Designing a minibinder against an actinomycete monooxygenase

The target is antibiotic biosynthesis monooxygenase from Actinomycetes, possibly a single domain of it: MSGPGGGSTRSGQVRVSVLLDVPEQEAEELRLAYKGISAALAGTAGLLGNELLRDTADPRAWTVMSVWRDLPSFRVWEDGPDHRAQTAPLRRWVRGARVQRVELCY

The starting design is a helical minibinder of 71 residues: GLYRELVRLIREQQRAGGRAADEEVRRFLRRAERLPLAEVRRLIAEVRRHPGVIPKMILYILLDIADEKAR

This is the structural model for those sequences.
């Protein structure tokens, strides 16, 4: 599959987003927790990157987004033994159960 | 029971979204923090018996609650 204006080799990648509710006074604490999580995840099979994002219209609404080579690689990590421990530093801020898994199509 | 209530709240959160639905789930979890350990463990067991119904992050929060109560 190729896109307009040139080919893309990223088709089939999966983005996984976790929504957070973070009081403004805790933003620095979140950034530090995320830095530790990002470092711990380095080298995870199939993980292509991760980002910490904040809604420009709602300063309490943050998102951790990870990018995976494909859905099976995410599932291996999600079902693996390190998942609970690696995600623990964020749980105080988890806003709800919503996790979005979207495939890159173009 | 508690499991059925949690499933209903999660389904509403997934259906409607928004701050109000998120707050109902958060309120449920705060209530679980005040339940006896045995009740929290029973809820966790029900969540595990039905894989894929309750998100893993919610299961982990319940496990954290149980661990804290057991200290």
């Amino acid at each position: 599959m190729s896109g307009p204006g040139g080919g893309s080799t990223r088709s089939g990648q999966v983005r996984v987003s976790v929504l957070l509710d973070v009081p403004e006074q805790e933003a620095e604490e979140l950034r530090l927790a995320y830095k530790g999580i990002s470092a711990a995840l380095a080298g995870t099979a199939g993980l292509l990157g991760n980002e910490l994002l904040r809604d420009t219209a709602d300063p309490r609404a943050w998102t951790v987004m990870s990018v995976w080579r494909d859905l099976p690689s995410f599932r291996v990590w999600e079902d693996g033994p390190d998942h609970r421990a690696q995600t623990a530093p964020l749980r105080r801020w988890v806003r709800g159960a919503r996790v979005q898994r979207v495939e890159l199509c173009y | 029971g508690l499991y059925r209530e949690l499933v209903r709240l999660i389904r509403e959160q997934q259906r409607a979204g928004g701050r109000a639905a998120d707050e109902e789930v958060r309120r449920f979890l705060r209530r679980a923090e005040r339940l006896p350990l045995a009740e929290v463990r029973r809820l966790i067991a029900e969540v595990r018996r039905h894989p894929g119904v309750i998100p893993k992050m919610i299961l982990y929060i319940l496990l954290d609650i149980a661990d804290e109560k057991a200290r």

The site has two parts. The target's strands offer nonpolar surface at Val18, Leu19, Gly96 and Ala97, bordered by Asp21, Arg95 and Arg98. Beside them, its helices present Glu78, Asp79, His83, Arg84, Thr87 and Arg91, with Val94 in a loop. At the start, the binder's helix 2 faces the strands, while its helix 4 lies mainly against the helices. All structures here, and all judgments of whether binding rises, falls or holds, are computed rather than measured.

Round 1 makes R26Q and I58L, a predicted regression from the starting design. Binder residue 26 trades its salt bridge with target Asp21 for a hydrogen bond, and packs against target Arg95. Leu58 loses the contact that isoleucine made with target Ala97. Either loss could matter, and neither mutation is kept.

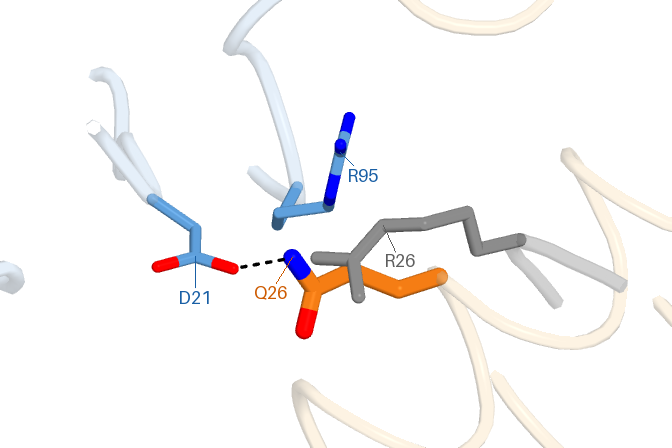
R26Q beside target Asp21 and Arg95, with the old side chain in gray, the new one in orange and the target's residues in blue. Each close-up shows one of several predicted models, with close polar atoms joined by dashes; the text follows the consensus of the predictions, so the two can differ.

Round 2 pairs R11E with I58L and is predicted to underperform the starting design. Binder position 11 has no lasting contact with either charge. Leu58 again misses target Ala97, and the binder's Arg26 loses its salt bridge to target Asp21. Leucine may fit poorly in these surroundings, though the charge reversal could also contribute.

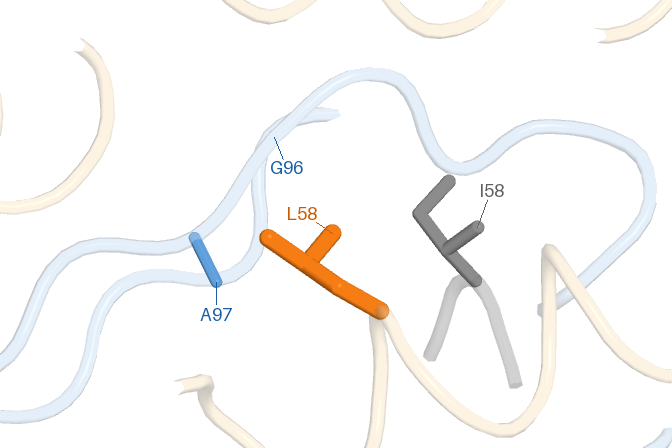
I58L near target Gly96 and Ala97.

In round 3, I10W, R19I, D22E and I58V make predicted binding weaker. The binder's Trp10 reaches target Ala97, but the smaller Val58 lets go of it. Glu22 keeps the salt bridge to target Arg95 while losing the one to Arg98. Ile19 removes a likely repulsion with target Arg60, yet the gains apparently fail to cover the losses.

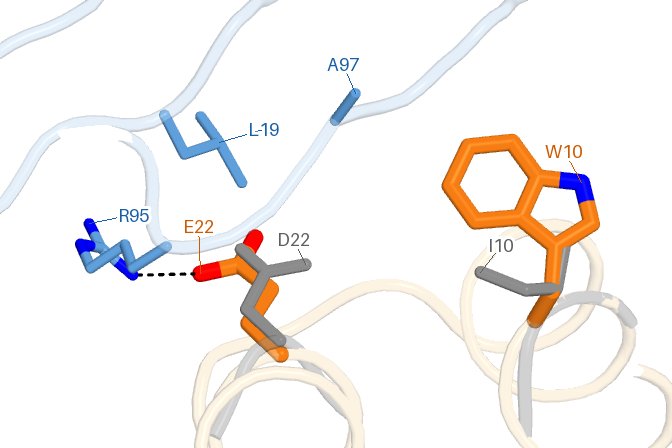
D22E and I10W with target Leu19, Arg95 and Ala97, the old binder overlaid on the new pose.

In round 4, the binder bearing R19N and Y60V is predicted to fall short of the starting design. Val60 still packs against the target's His83, Arg84 and Arg91, but cannot hydrogen-bond to His83 and probably covers less surface than the tyrosine ring. Asn19 has no stable partner, and the binder's Lys56 loses its salt bridge to target Asp79.

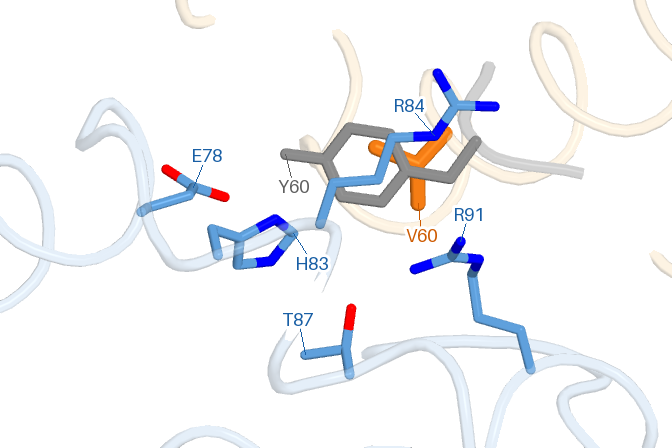
Y60V among target His83, Arg84, Thr87 and Arg91.

Round 5 introduces Y60M and D64Y, which are highly unfavorable for predicted binding. No reliable pose emerges, so we can only reason from what was removed. The binder gives up both its ring against target His83 and the carboxylate that paired with target Arg84 and Arg91, plausibly costing shape and charge complementarity together.

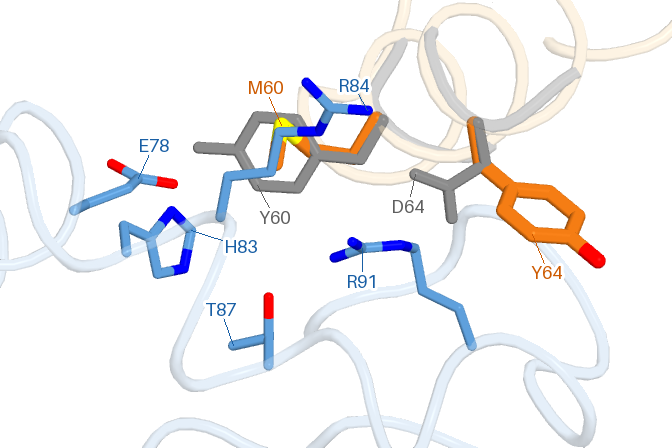
Y60M and D64Y near target His83, Arg84 and Arg91, overlaid on the earlier pose.

Carrying D22F, V25L, M57F and I58H, the round 6 binder is expected to bind far worse than the starting design. It cannot be placed with confidence. Phe22 cannot replace the salt bridges to target Arg95 and Arg98, and rings at binder positions 57 and 58 may crowd surfaces that aliphatic side chains covered. The blame cannot be divided.

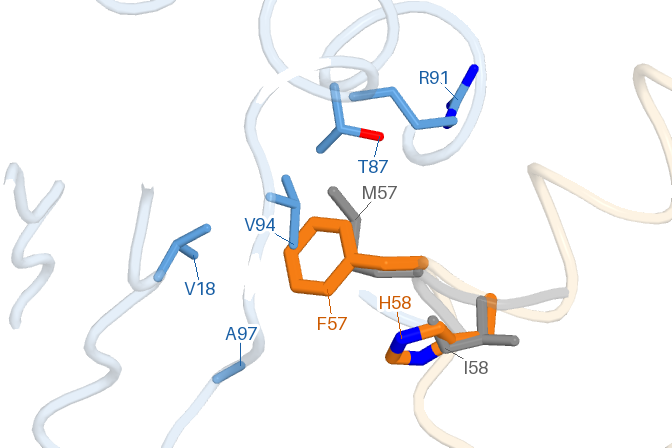
M57F and I58H with target Val18, Thr87, Arg91, Val94 and Ala97.

Round 7, with R26Q, L29I and K56R, is a predicted step back. The binder's Arg56 forms salt bridges with both Glu78 and Asp79 of the target, but also approaches its like-charged Arg75. Gln26 gives up target Asp21 and only grazes Val94, while Ile29 makes no lasting contact. The starting design remains the best design so far.

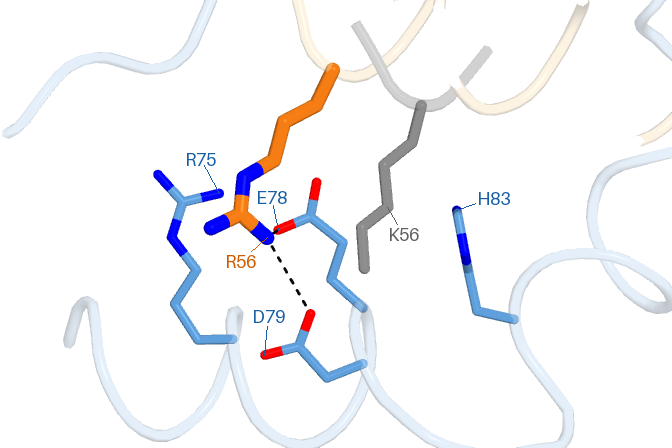
K56R beside target Arg75, Glu78, Asp79 and His83.

Round 8 combines I58L with I61T and is predicted to outperform the best design so far. Leu58 now packs on the target's Gly96 and Ala97, while Thr61 only brushes its Arg91, Val94 and Arg95. The binder's Arg19 gains a salt bridge to target Asp55, and Arg26 leaves target Asp21 but gains a backbone hydrogen bond with Arg95. Tyr60 loses its hydrogen bond to target His83, so that bond seems dispensable. Since I58L was in two losing variants, the smaller, polar threonine may be what lets the leucine settle. Both mutations are carried forward.

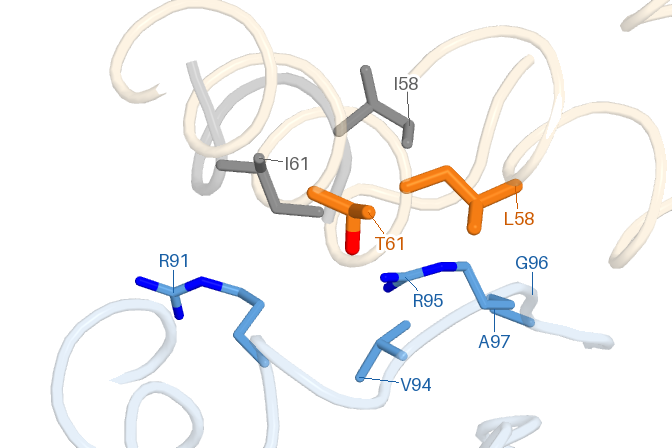
I58L and I61T against target Arg91, Val94, Arg95, Gly96 and Ala97.

In round 9, D22S, L29F, E33D and P55M make predicted binding much weaker. The pose shifts. Ser22 hydrogen-bonds to target Asp21 but loses the salt bridge to Arg98. Phe29 and the shortened Asp33 both leave target Arg95, and Met55 leaves target Ala97. The binder's hold on the strands seems to loosen in several places at once.

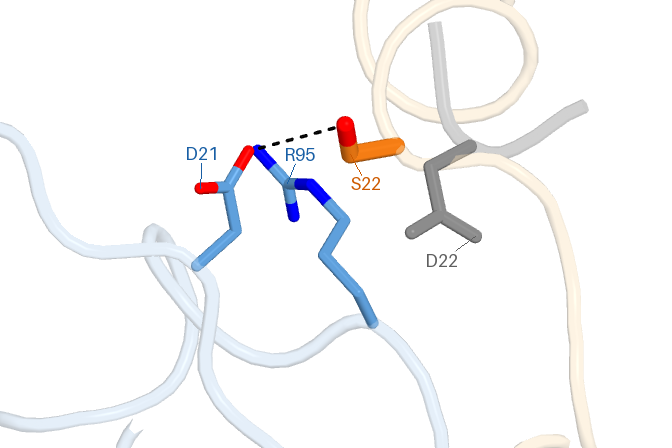
D22S with target Asp21 and Arg95, the old binder overlaid on the new pose.

In round 10, the binder bearing Q14K, E33D, L63Q and D64S is predicted to trail far behind the best design so far. There is no dependable pose. Binder positions 14 and 63 had only glancing contacts, so likelier causes are removing the charge that met target Arg84 and Arg91 and shortening the acid that reached target Arg95.

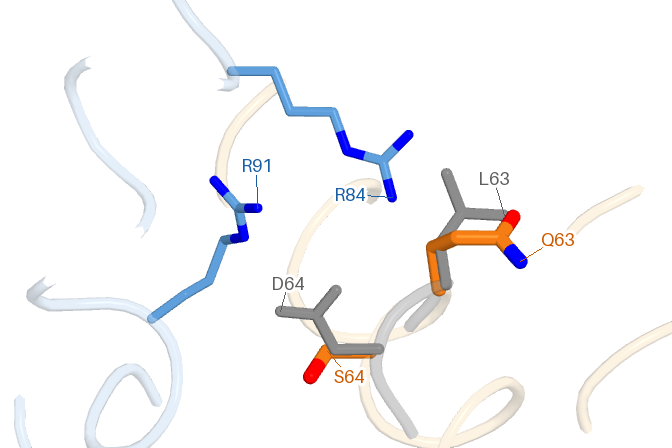
D64S and L63Q near target Arg84 and Arg91, overlaid on the earlier pose.

Round 11 makes I10L and M57F, which are unfavorable for predicted binding. Phe57 keeps methionine's contacts with the target's Val18, Thr87, Arg91 and Val94, and adds Leu90. However, the binder's Leu58 and Leu10 both lose touch with target Ala97. The ring may fill its own niche at its neighbors' expense, so an added contact need not be a gain.

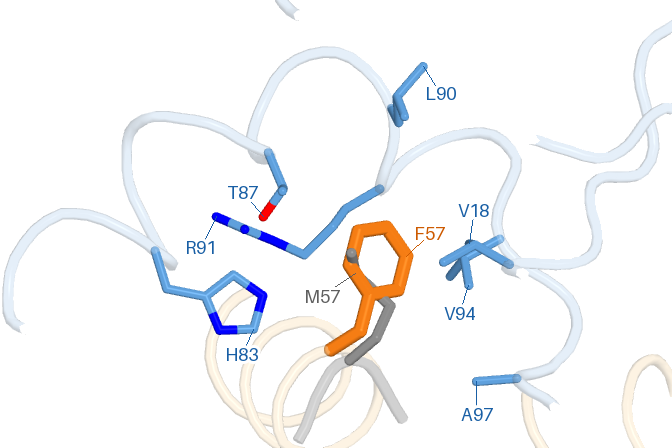
M57F among target Val18, Thr87, Leu90, Arg91 and Val94.

Carrying Q13E, E33R and K56N, the round 12 binder is expected to bind far worse than the best design so far. The pose moves, and Glu13 finds target Gly96 and the backbone of Ala97. Arg33 loses the salt bridge to target Arg95, and Asn56 loses the one to target Asp79. Giving up charge pairs on both parts of the site probably outweighs the new contacts.

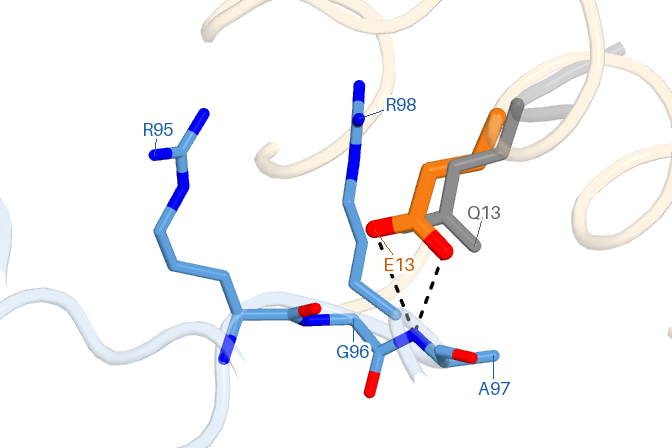
Q13E with target Arg95, Gly96, Ala97 and Arg98, the old binder overlaid on the new pose.

Round 13, with L29I, K56R and M57L, is a predicted improvement on the best design so far. Arg56 keeps lysine's interactions with target Glu78 and Asp79 and adds packing on His83. Leu57 covers the same target residues as methionine, perhaps with less flexibility to lose, and Ile29 stays on target Arg95. L29I and K56R also appeared in the losing round 7, so their value may depend on the accompanying residues. All three are kept.

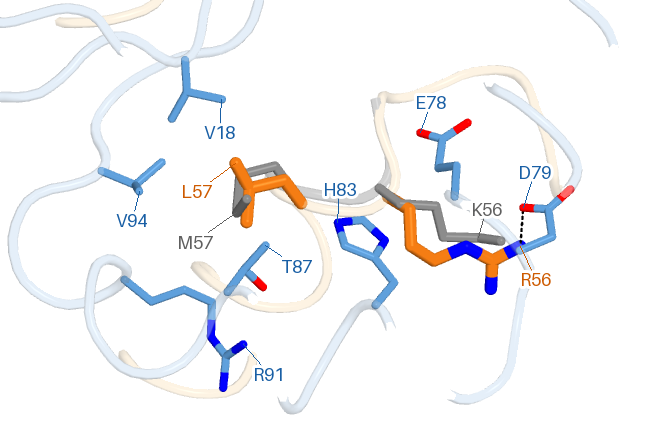
M57L and K56R with target Val18, Glu78, Asp79, His83, Thr87, Arg91 and Val94.

Round 14 pairs R19A with Y60Q and is predicted to underperform the best design so far by a wide margin. No trustworthy pose results. Alanine cannot form a salt bridge with target Asp55, and glutamine lacks the ring that lay against target His83, Arg84 and Arg91. Every replacement of the binder's Tyr60 has come in a losing variant, although never alone.

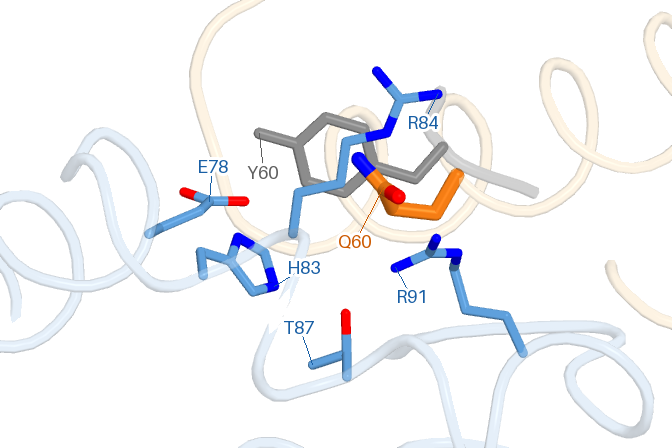
Y60Q near target His83, Arg84 and Arg91, overlaid on the earlier pose.

In round 15, R26E, R56P, L57F and T61R make predicted binding much weaker. The pose is uncertain, but the chemistry suggests causes. The binder's Pro56 cannot pair with target Asp79 and has no backbone amide hydrogen to donate. Arg61 puts a long, positive side chain near target Arg91, Glu26 may repel target Asp21, and Phe57 adds bulk.

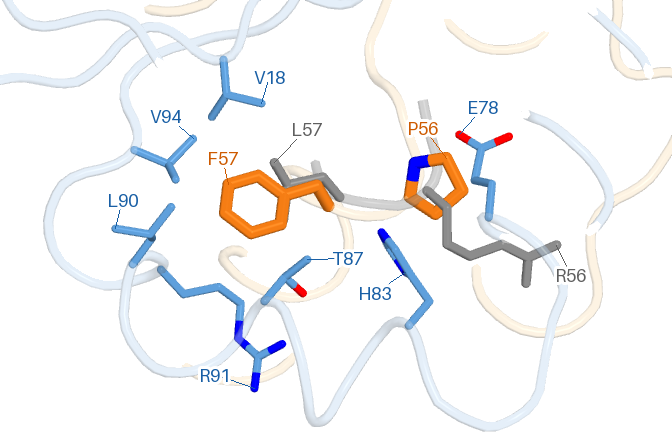
L57F and R56P with target Val18, Glu78, His83, Thr87, Arg91 and Val94.

In round 16, the binder bearing L57M and T61I is predicted to fare far worse than the best design so far. Both mutations restore starting residues, and the pose shifts. Met57 leaves the niche around target Val18 and Val94 for Ala97 and Val99, while Ile61 packs on target Arg91. Salt bridges form with target Arg84, but contacts with its Leu19, Leu20 and Asp55 vanish. Leu57 and Thr61 thus appear to help seat the binder, though their shares cannot be separated.

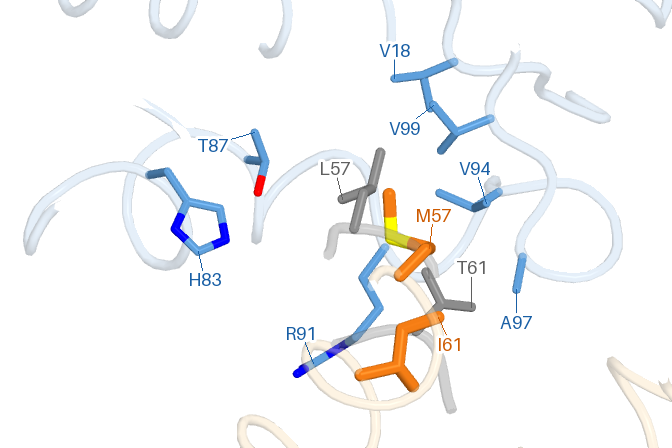
L57M and T61I with target Val18, Arg91, Val94, Ala97 and Val99.

Round 17 introduces R26L, I29Q and E33Y, which are strongly unfavorable for predicted binding. No convincing pose is found. All three binder positions had contacted target Arg95, with Arg26 and Ile29 packing against it and Glu33 pairing with its charge. Dismantling that arrangement is a plausible cause.

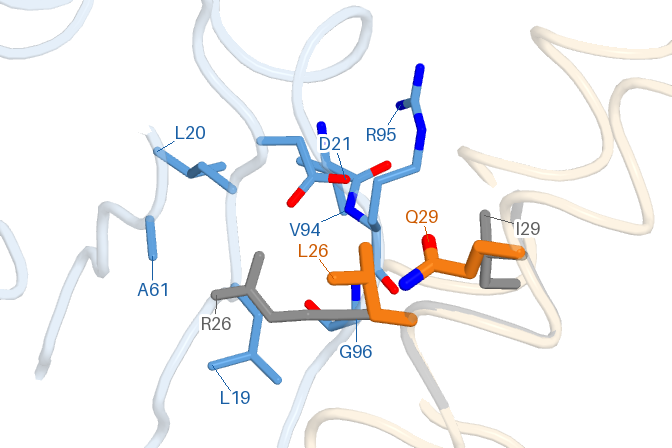
R26L and I29Q near target Leu19, Leu20 and Arg95, overlaid on the earlier pose.

Carrying R4D, E24Q, R26Q and L37A, the round 18 binder is expected to bind better than the best design so far. Gln26 keeps the packing on target Leu19 and Arg95 but drops the hydrogen bond to the Leu20 backbone. Binder positions 4, 24 and 37 have no lasting target contact, and the contacts do not explain the gain. Unlike in rounds 1 and 7, R26Q here has no salt bridge to lose, which may make it tolerable. All four mutations are kept.

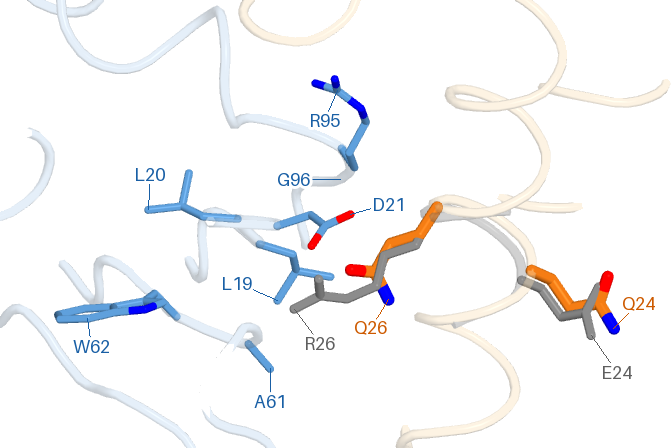
R26Q and E24Q with target Leu19, Leu20, Asp21 and Arg95.

The round 18 design is the best overall, with a confidently modelled interface and predicted binding far better than at the start. It carries R4D, E24Q, R26Q, L29I, L37A, K56R, M57L, I58L and I61T: GLYDELVRLIREQQRAGGRAADEQVQRFIRRAERLPAAEVRRLIAEVRRHPGVIPRLLLYTLLDIADEKAR

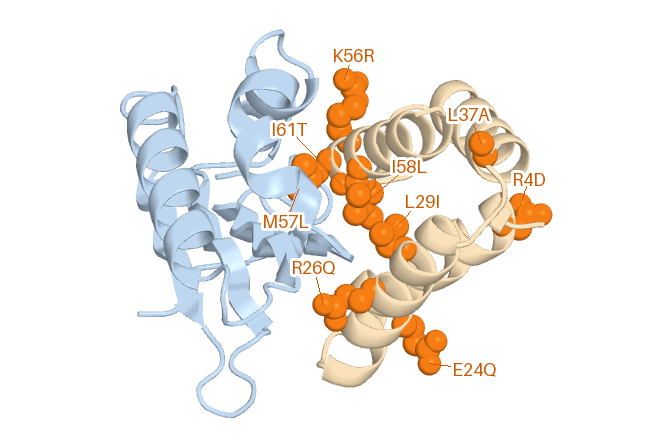
The final complex, with the target in pale blue, the binder in pale orange and side chains that differ from the start as orange spheres.

What does this target want? At the center, the predictions favor aliphatic side chains of moderate size: the binder's Leu57 against target Val18, Thr87, Arg91 and Val94, and Leu58 on target Gly96 and Ala97, accompanied by a small, polar Thr61. They favor keeping the binder's Pro55 on target Ala97 and the Tyr60 ring against target His83, Arg84 and Arg91.

Around that center, they favor complementary charges. The binder's acids Asp22, Glu33 and Asp64 meet target Arg98, Arg95 and Arg91, respectively, while its Arg19, Arg30 and Arg56 meet target Asp55, Asp21 and Asp79. The binder's Gln26 and Ile29 add packing along target Arg95.

The predictions argue against phenylalanine at binder position 57, replacing Tyr60, altering the acids at 22, 33 and 64, and removing the positive charge at 56. These lessons all come from mutations made in groups, so they apply most safely to combinations: the same mutation can belong to a weaker or a stronger predicted binder, depending on what accompanies it.